User: The target is a nuclear transport factor 2 family protein from Kordiimonadaceae: MVNYISSALRGALVSGLALCSVQAQAGDTPQSTIENLFKAMYAGNGAAVRSAFVEDATLDRATKEGGLRRSGFSGWADWVDTQQAGDADERIFGLKVQEFGSLATVWAPFKLWYKGDLVSCGVNTFTLTKIDTDWKIIHGIDRHHDGDCTDFNP
The starting nanobody, numbered sequentially along its chain, is: QVQLVESGGGLVQAGGSLRLSCTASGRTSKIKEMAWFRQAPGKEREFLATVEWNDGSAYYMDSVKGRFTISRDKGKNTVYLQMDSLKPEDTAVYYCTADEYFPGFFDYWGQGTQVTVSS

This is the structural model for those sequences.
Amino acid sequence: MVNYISSALRGALVSGLALCSVQAQAGDTPQSTIENLFKAMYAGNGAAVRSAFVEDATLDRATKEGGLRRSGFSGWADWVDTQQAGDADERIFGLKVQEFGSLATVWAPFKLWYKGDLVSCGVNTFTLTKIDTDWKIIHGIDRHHDGDCTDFNP
Amino acid sequence: QVQLVESGGGLVQAGGSLRLSCTASGRTSKIKEMAWFRQAPGKEREFLATVEWNDGSAYYMDSVKGRFTISRDKGKNTVYLQMDSLKPEDTAVYYCTADEYFPGFFDYWGQGTQVTVSS
Repeated sequence: MVNYISSALRGALVSGLALCSVQAQAGDTPQSTIENLFKAMYAGNGAAVRSAFVEDATLDRATKEGGLRRSGFSGWADWVDTQQAGDADERIFGLKVQEFGSLATVWAPFKLWYKGDLVSCGVNTFTLTKIDTDWKIIHGIDRHHDGDCTDFNP
Repeated sequence: QVQLVESGGGLVQAGGSLRLSCTASGRTSKIKEMAWFRQAPGKEREFLATVEWNDGSAYYMDSVKGRFTISRDKGKNTVYLQMDSLKPEDTAVYYCTADEYFPGFFDYWGQGTQVTVSS
């Protein structure tokens, strides 16, 4: 359990309270990279979304009709920047992680709430590589469930 | 599948206005959101604005806020981009996009329409 005190000490020394800012430890695992990605989406922070990816990373979709749509992350990250914090809430669960040196995969089932409504569900899968000390996404692909999301559990 | 066809591009003087249209056809009943992107020569595609299909809520990038207005007509399956106070840096190919899987992952793209703003 990590205790956080969100404080900042600024400027004048005459009568200020001693305030401590506590930085949450950033995750440096494949799992924490994916968790932080969706926290960034929830926060409406497209810059933080971008930071999870290498420059040439792709985000694709396996379509319900049995096709493939190739795409990237930049349009999605820009869209996230237009949203209010709390509006886009993609909750992942049942993660499966495999790691071999600087290579990892993350299987991430999800449910997606938008402005409080459950609007979709499905599975993400990500391929990550470790660059220096940071895990970065090089490829993501999802497939949305064709049906009700209430009891979705793949 | 969904097909998107843009129209309304052209040549306009700086300070002028232009209205783009994009009509969706095919399997449109699952569209959740439509948006506009643009791409200037030698640059990456730039997200500009989006509109939620059901309630018409619109969102804008700061670069166009106050000058561009996105709207939609559900009856015509059409999204619009009204562009006012145009500048030479608005010169680009403008793309209509749509998504079915809310949010923000744009599944379908039009062919694009050229907008050229002369000084």

Expert: All structures and binding changes here come from computer prediction, not from the lab.

User: In a word or two, what is the binding consequence of F106->Y + D107->P?

Expert: A large predicted decline. In the baseline's CDR3, F106 rests against target W79, while D107 forms a salt bridge with target R61 and a backbone hydrogen bond to R69. The mutant cannot be placed reliably, so its contacts offer no explanation.

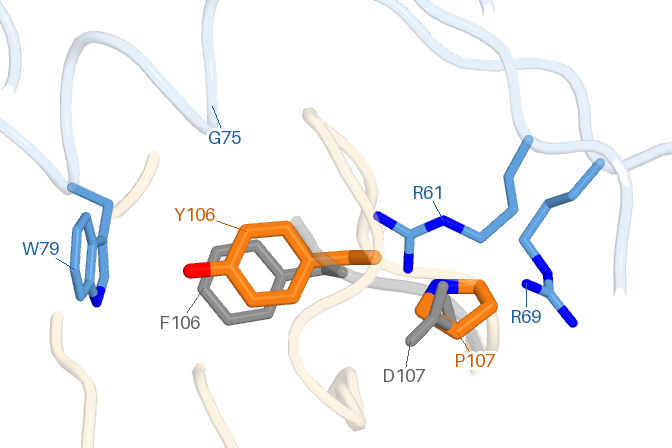
F106->Y + D107->P overlaid on the earlier pose near target R61, R69 and W79, with old side chains gray, new ones orange and target residues blue. In every panel, a dashed line is a polar contact in that particular model; the description keeps to bonds found in a majority of the models.

User: Explain what T50->P + P103->I + G104->R does to binding.

Expert: It impairs predicted binding. Position 50 in CDR2 still touches target W79, and 103 in CDR3 keeps M41, W79 and L112. Where G104 only grazed the target, arginine meets W76, pairs with E90 and D142, and hydrogen-bonds to N124. These gains leave the decline unexplained.

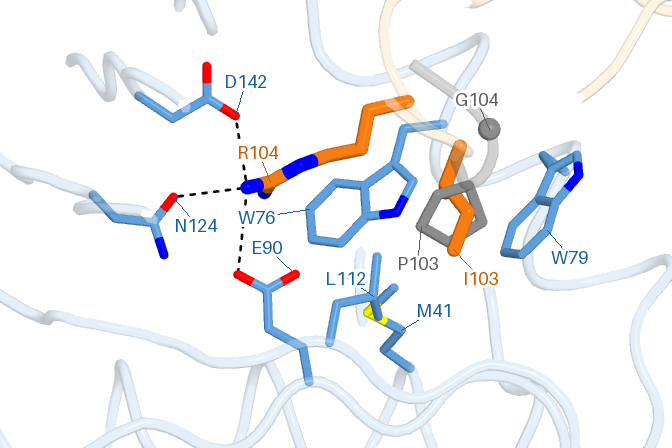
P103->I + G104->R among target M41, W76, W79, E90 and D142.

User: What happens if we go with T50->L + Y101->D + D107->Y?

Expert: Predicted binding gets much weaker. L50 nearly loses target W79. In CDR3, Y101 lay against target K64 and H144; aspartate keeps H144 and pairs with R61, while Y107 trades its salt bridge to R61 for packing. Moving the negative charge apparently fails to compensate, though any of the substitutions could be responsible.

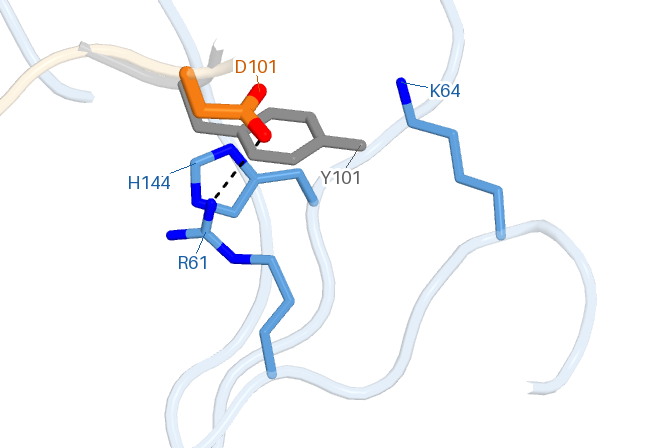
Y101->D beside target R61, K64 and H144.

User: How would Y101->Q alone change engagement with the target?

Expert: It weakens modelled engagement. Glutamine only brushes target K64 and H144, and binder D107 loses its backbone hydrogen bond to R69. The broad aromatic ring probably provides packing that a slim polar chain cannot.

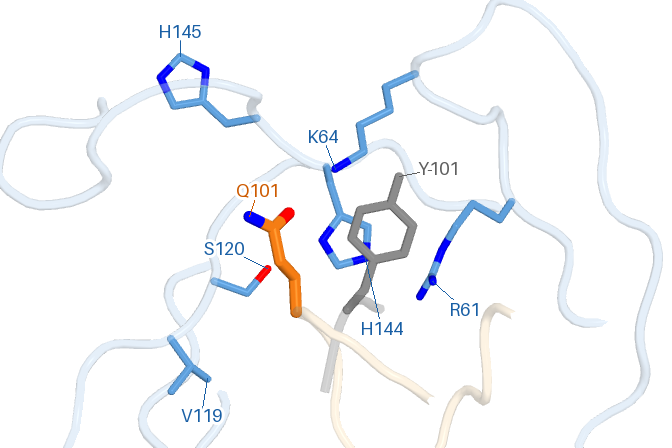
Y101->Q near target K64, S120 and H144.

User: Where does F105->L + Y108->Q land relative to the baseline?

Expert: Far below it in the predictions. F105, in CDR3, covers target L59, D60, R61 and S71; leucine keeps only R61, adding a backbone hydrogen bond to R69. Position 108 loses its faint touch on R69. Binder T50 and E52 also stop packing against target W79 and Y114, suggesting a wider disturbance.

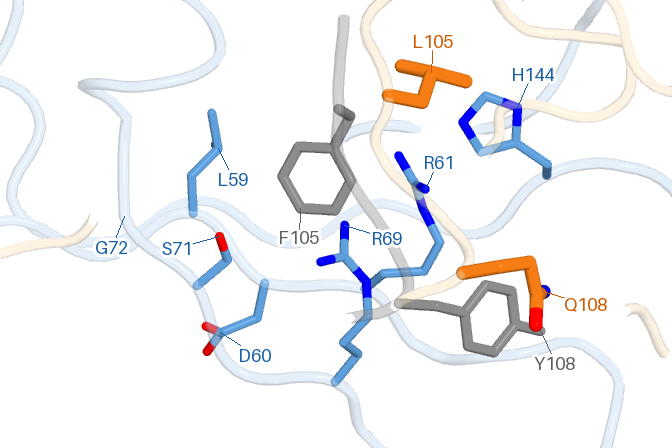
F105->L + Y108->Q with target L59, R61, R69 and S71.

User: How is the favourability of binding affected by R27->K + E33->Q + F105->M?

Expert: It is predicted to go up, making this the new baseline. In CDR1, position 27 gives up its salt bridge with target E65, while Q33 keeps the hydrogen bond to W79 and adds one to Y114. Flexible M105 lies against target R61 and W76, its backbone bonding to R69. The credit cannot be divided among them.

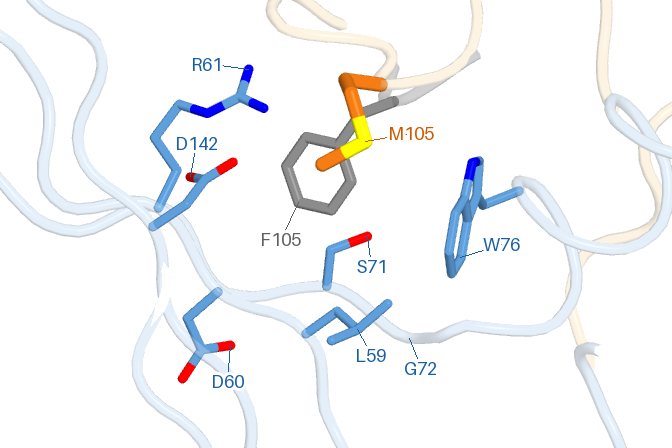
F105->M near target L59, R61 and W76.

User: Briefly, what is the consequence of G104->F?

Expert: Essentially none is predicted, so the baseline stays. The ring settles against target W79 and binder F102 gains packing on Y114 and V119, but Q33 loses its hydrogen bonds to W79 and Y114. Gains and losses may cancel.

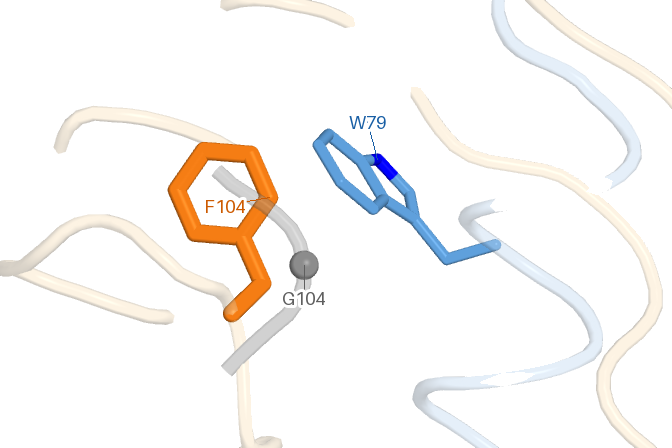
G104->F beside target W79.

User: What does M34->V + M105->Q do to binding?

Expert: It enhances predicted binding, and both substitutions carry forward. Position 34, in CDR1, makes no lasting target contact either way. Q105 replaces methionine's packing with hydrogen bonds to target R61 and H144, and binder E100 gains a salt bridge with K64. An amide plausibly suits these polar neighbours, though V34 could contribute indirectly.

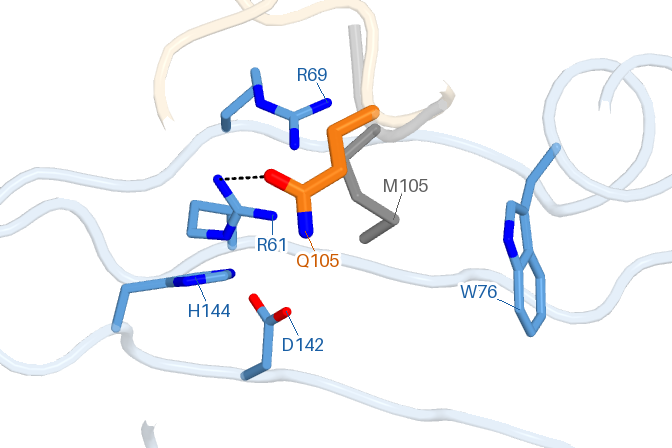
M105->Q among target R61, W76 and H144.

User: What happens with P103->G?

Expert: Predicted binding improves, giving a new baseline. Proline leaned on target W79 and Y114; glycine instead makes a backbone hydrogen bond to W76. Binder Q105 now reaches target L59 and hydrogen-bonds to R69. Removing proline's rigid ring probably lets CDR3 settle into a better shape.

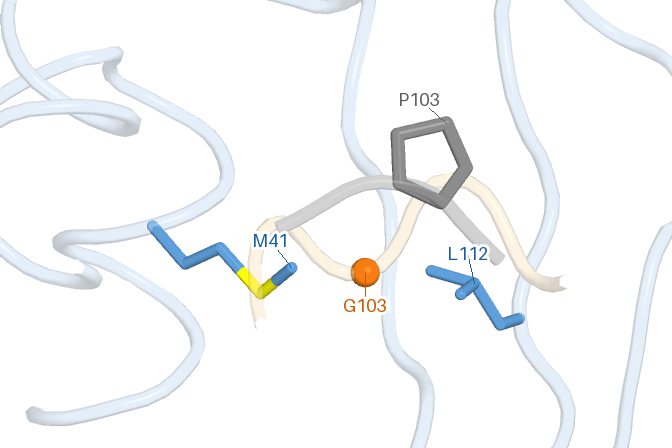
P103->G near target M41 and L112, with the old binder overlaid on the new pose.

User: How would Y101->N + D107->W change engagement?

Expert: It is expected to weaken. Y101 lay across target R61, S120 and H144, whereas asparagine holds only H144. Tryptophan spreads over target D60, R61, R69 and S71 but forfeits aspartate's salt bridges to the arginines. Extra bulk seems a poor exchange for charge pairing, although the lost tyrosine may account for the drop.

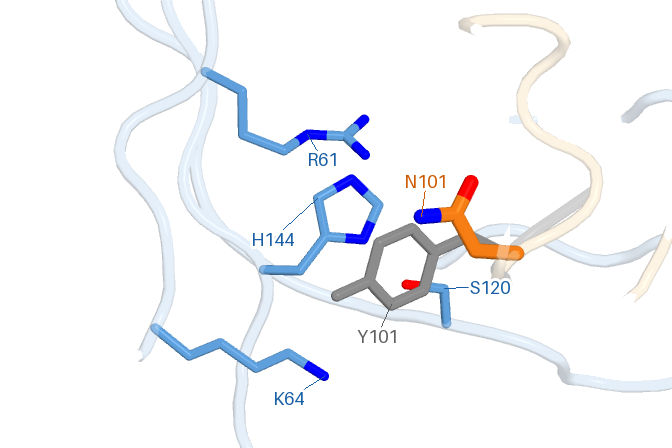
Y101->N beside target R61, S120 and H144.

User: Where does G104->N land?

Expert: Far below the baseline, as modelled. Glycine sits lightly against target G75, W76 and W79. Asparagine adds a hydrogen bond to R61, but binder Q105 comes away from W76. Phenylalanine was tolerated here beside P103, so the loop with G103 may depend more on glycine's small size or backbone freedom.

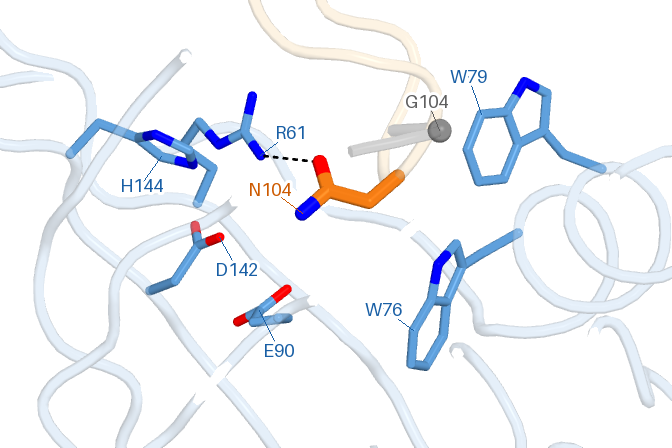
G104->N among target R61, W76 and W79.

User: How does F102->V + G104->A affect favourability?

Expert: It goes down sharply in the predictions. F102, in CDR3, contacts target Y114 and V119; valine keeps Y114 but swaps V119 for W79. A104 merely skims target R61, and binder Y101 and Q105 lose their respective holds on R61 and R69. Either substitution could be unsettling the loop.

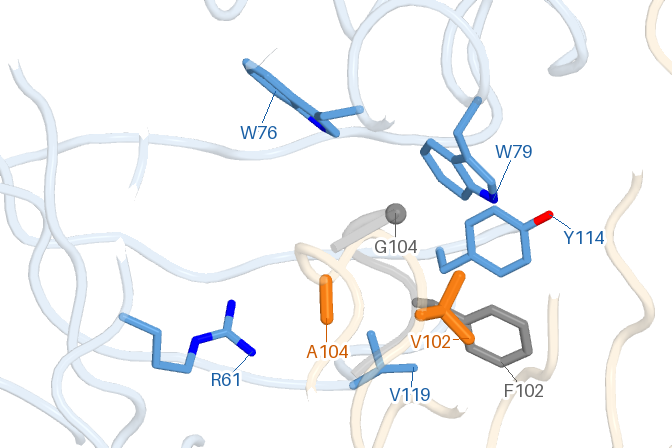
F102->V + G104->A near target R61, W79, Y114 and V119.

User: In brief, what follows from G104->Y + D107->T?

Expert: A steep predicted decline. Y104 reaches target L59, W76 and D142 and hydrogen-bonds to N124, while binder Q105 loses its L59 packing and R69 bond. T107 hydrogen-bonds to the target arginines but cannot form salt bridges. Crowding, lost charge or both may outweigh the new contacts.

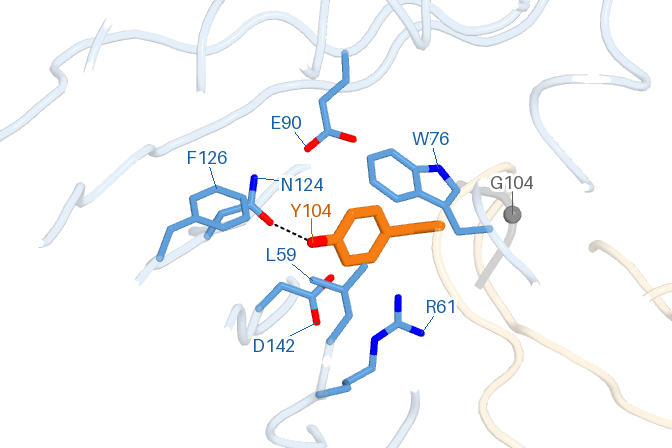
G104->Y among target L59, W76, N124 and D142.

User: Explain what E52->L + Q105->F does.

Expert: It leaves predicted binding about unchanged, and the baseline stands. In CDR2, leucine still touches target Y114 but loses glutamate's hydrogen bond to it and the salt bridge with K115. F105 exchanges target L59, W76 and R69 for D60, R61 and S71. Either both positions are tolerant or the effects offset each other.

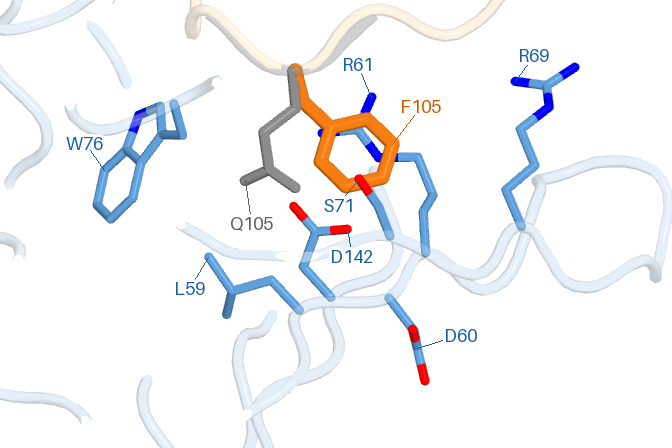
Q105->F near target L59, R61, R69 and S71.

User: What happens if we go with G104->L?

Expert: Modelled binding gets much weaker. Leucine presses against target W76 and W79, but binder G103 and Q105 lose their contacts with W76, and F106 loses W79. The side chain seems to gain its packing at its neighbours' expense.

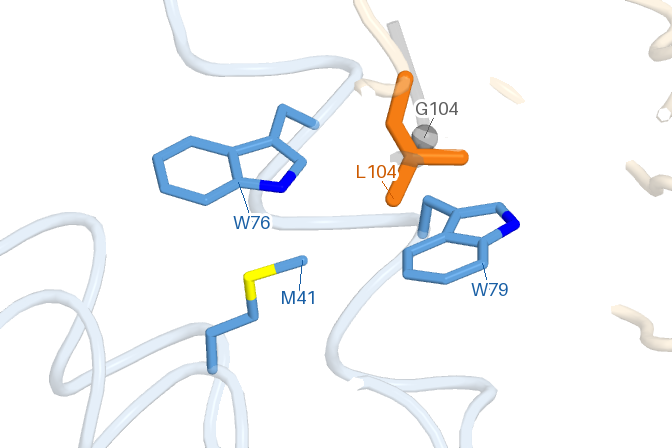
G104->L beside target M41, W76 and W79.

User: How would Y59->I + G104->L + D107->S change engagement?

Expert: It greatly weakens predicted engagement. In CDR2, position 59 swaps a hydrogen bond to target K115 for contact with T82. L104 meets target W79, which binder T50 and Q33's hydrogen bond both leave, and S107 offers R61 and R69 only hydrogen bonds. G104->L is damaging alone, so the cost of the others is unclear.

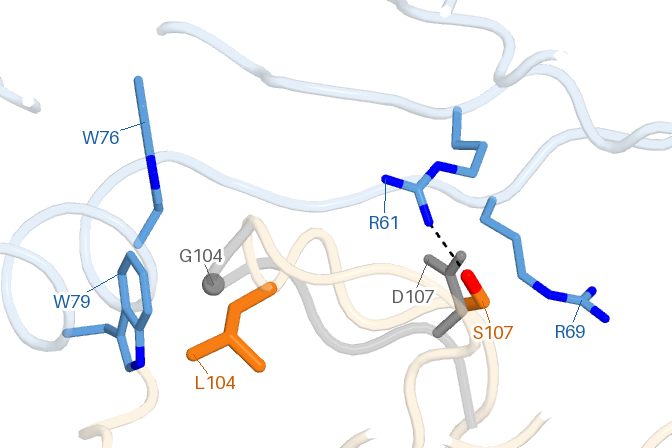
G104->L + D107->S with target R61, R69, W76 and W79.

User: Which design comes out best overall?

Expert: The one carrying R27->K + E33->Q + M34->V + P103->G + F105->Q. It has a confidently modelled interface and far better predicted binding than the start: QVQLVESGGGLVQAGGSLRLSCTASGKTSKIKQVAWFRQAPGKEREFLATVEWNDGSAYYMDSVKGRFTISRDKGKNTVYLQMDSLKPEDTAVYYCTADEYFGGQFDYWGQGTQVTVSS

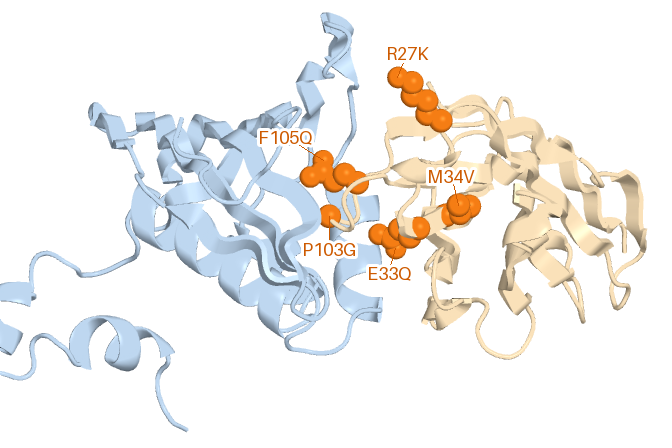
The final complex, with the target pale blue, the binder pale orange and side chains that differ from the start as orange spheres.

User: What does this target want from a binder?

Expert: The predictions favor surrounding target W79 with binder Q33, F47, T50 and F106. They favor an aromatic ring at 101 against target R61, S120 and H144, and the best design keeps another at 102 against Y114 and V119. Binder E52 and Y59 supply polar partners for target K115, though E52 may be replaceable.

In CDR3, the favored pattern is glycine at 103 and 104, allowing a backbone bond to target W76, then glutamine at 105, a position with some latitude. Acidic residues complement the target's basic patch: binder E100 faces K64, and D107 faces R61 and R69. Every mutant replacing D107 fares worse, although none changes it alone.

The predictions argue against a small polar residue at 101, and against a side chain at 104 once 103 is glycine, even when it adds contacts of its own.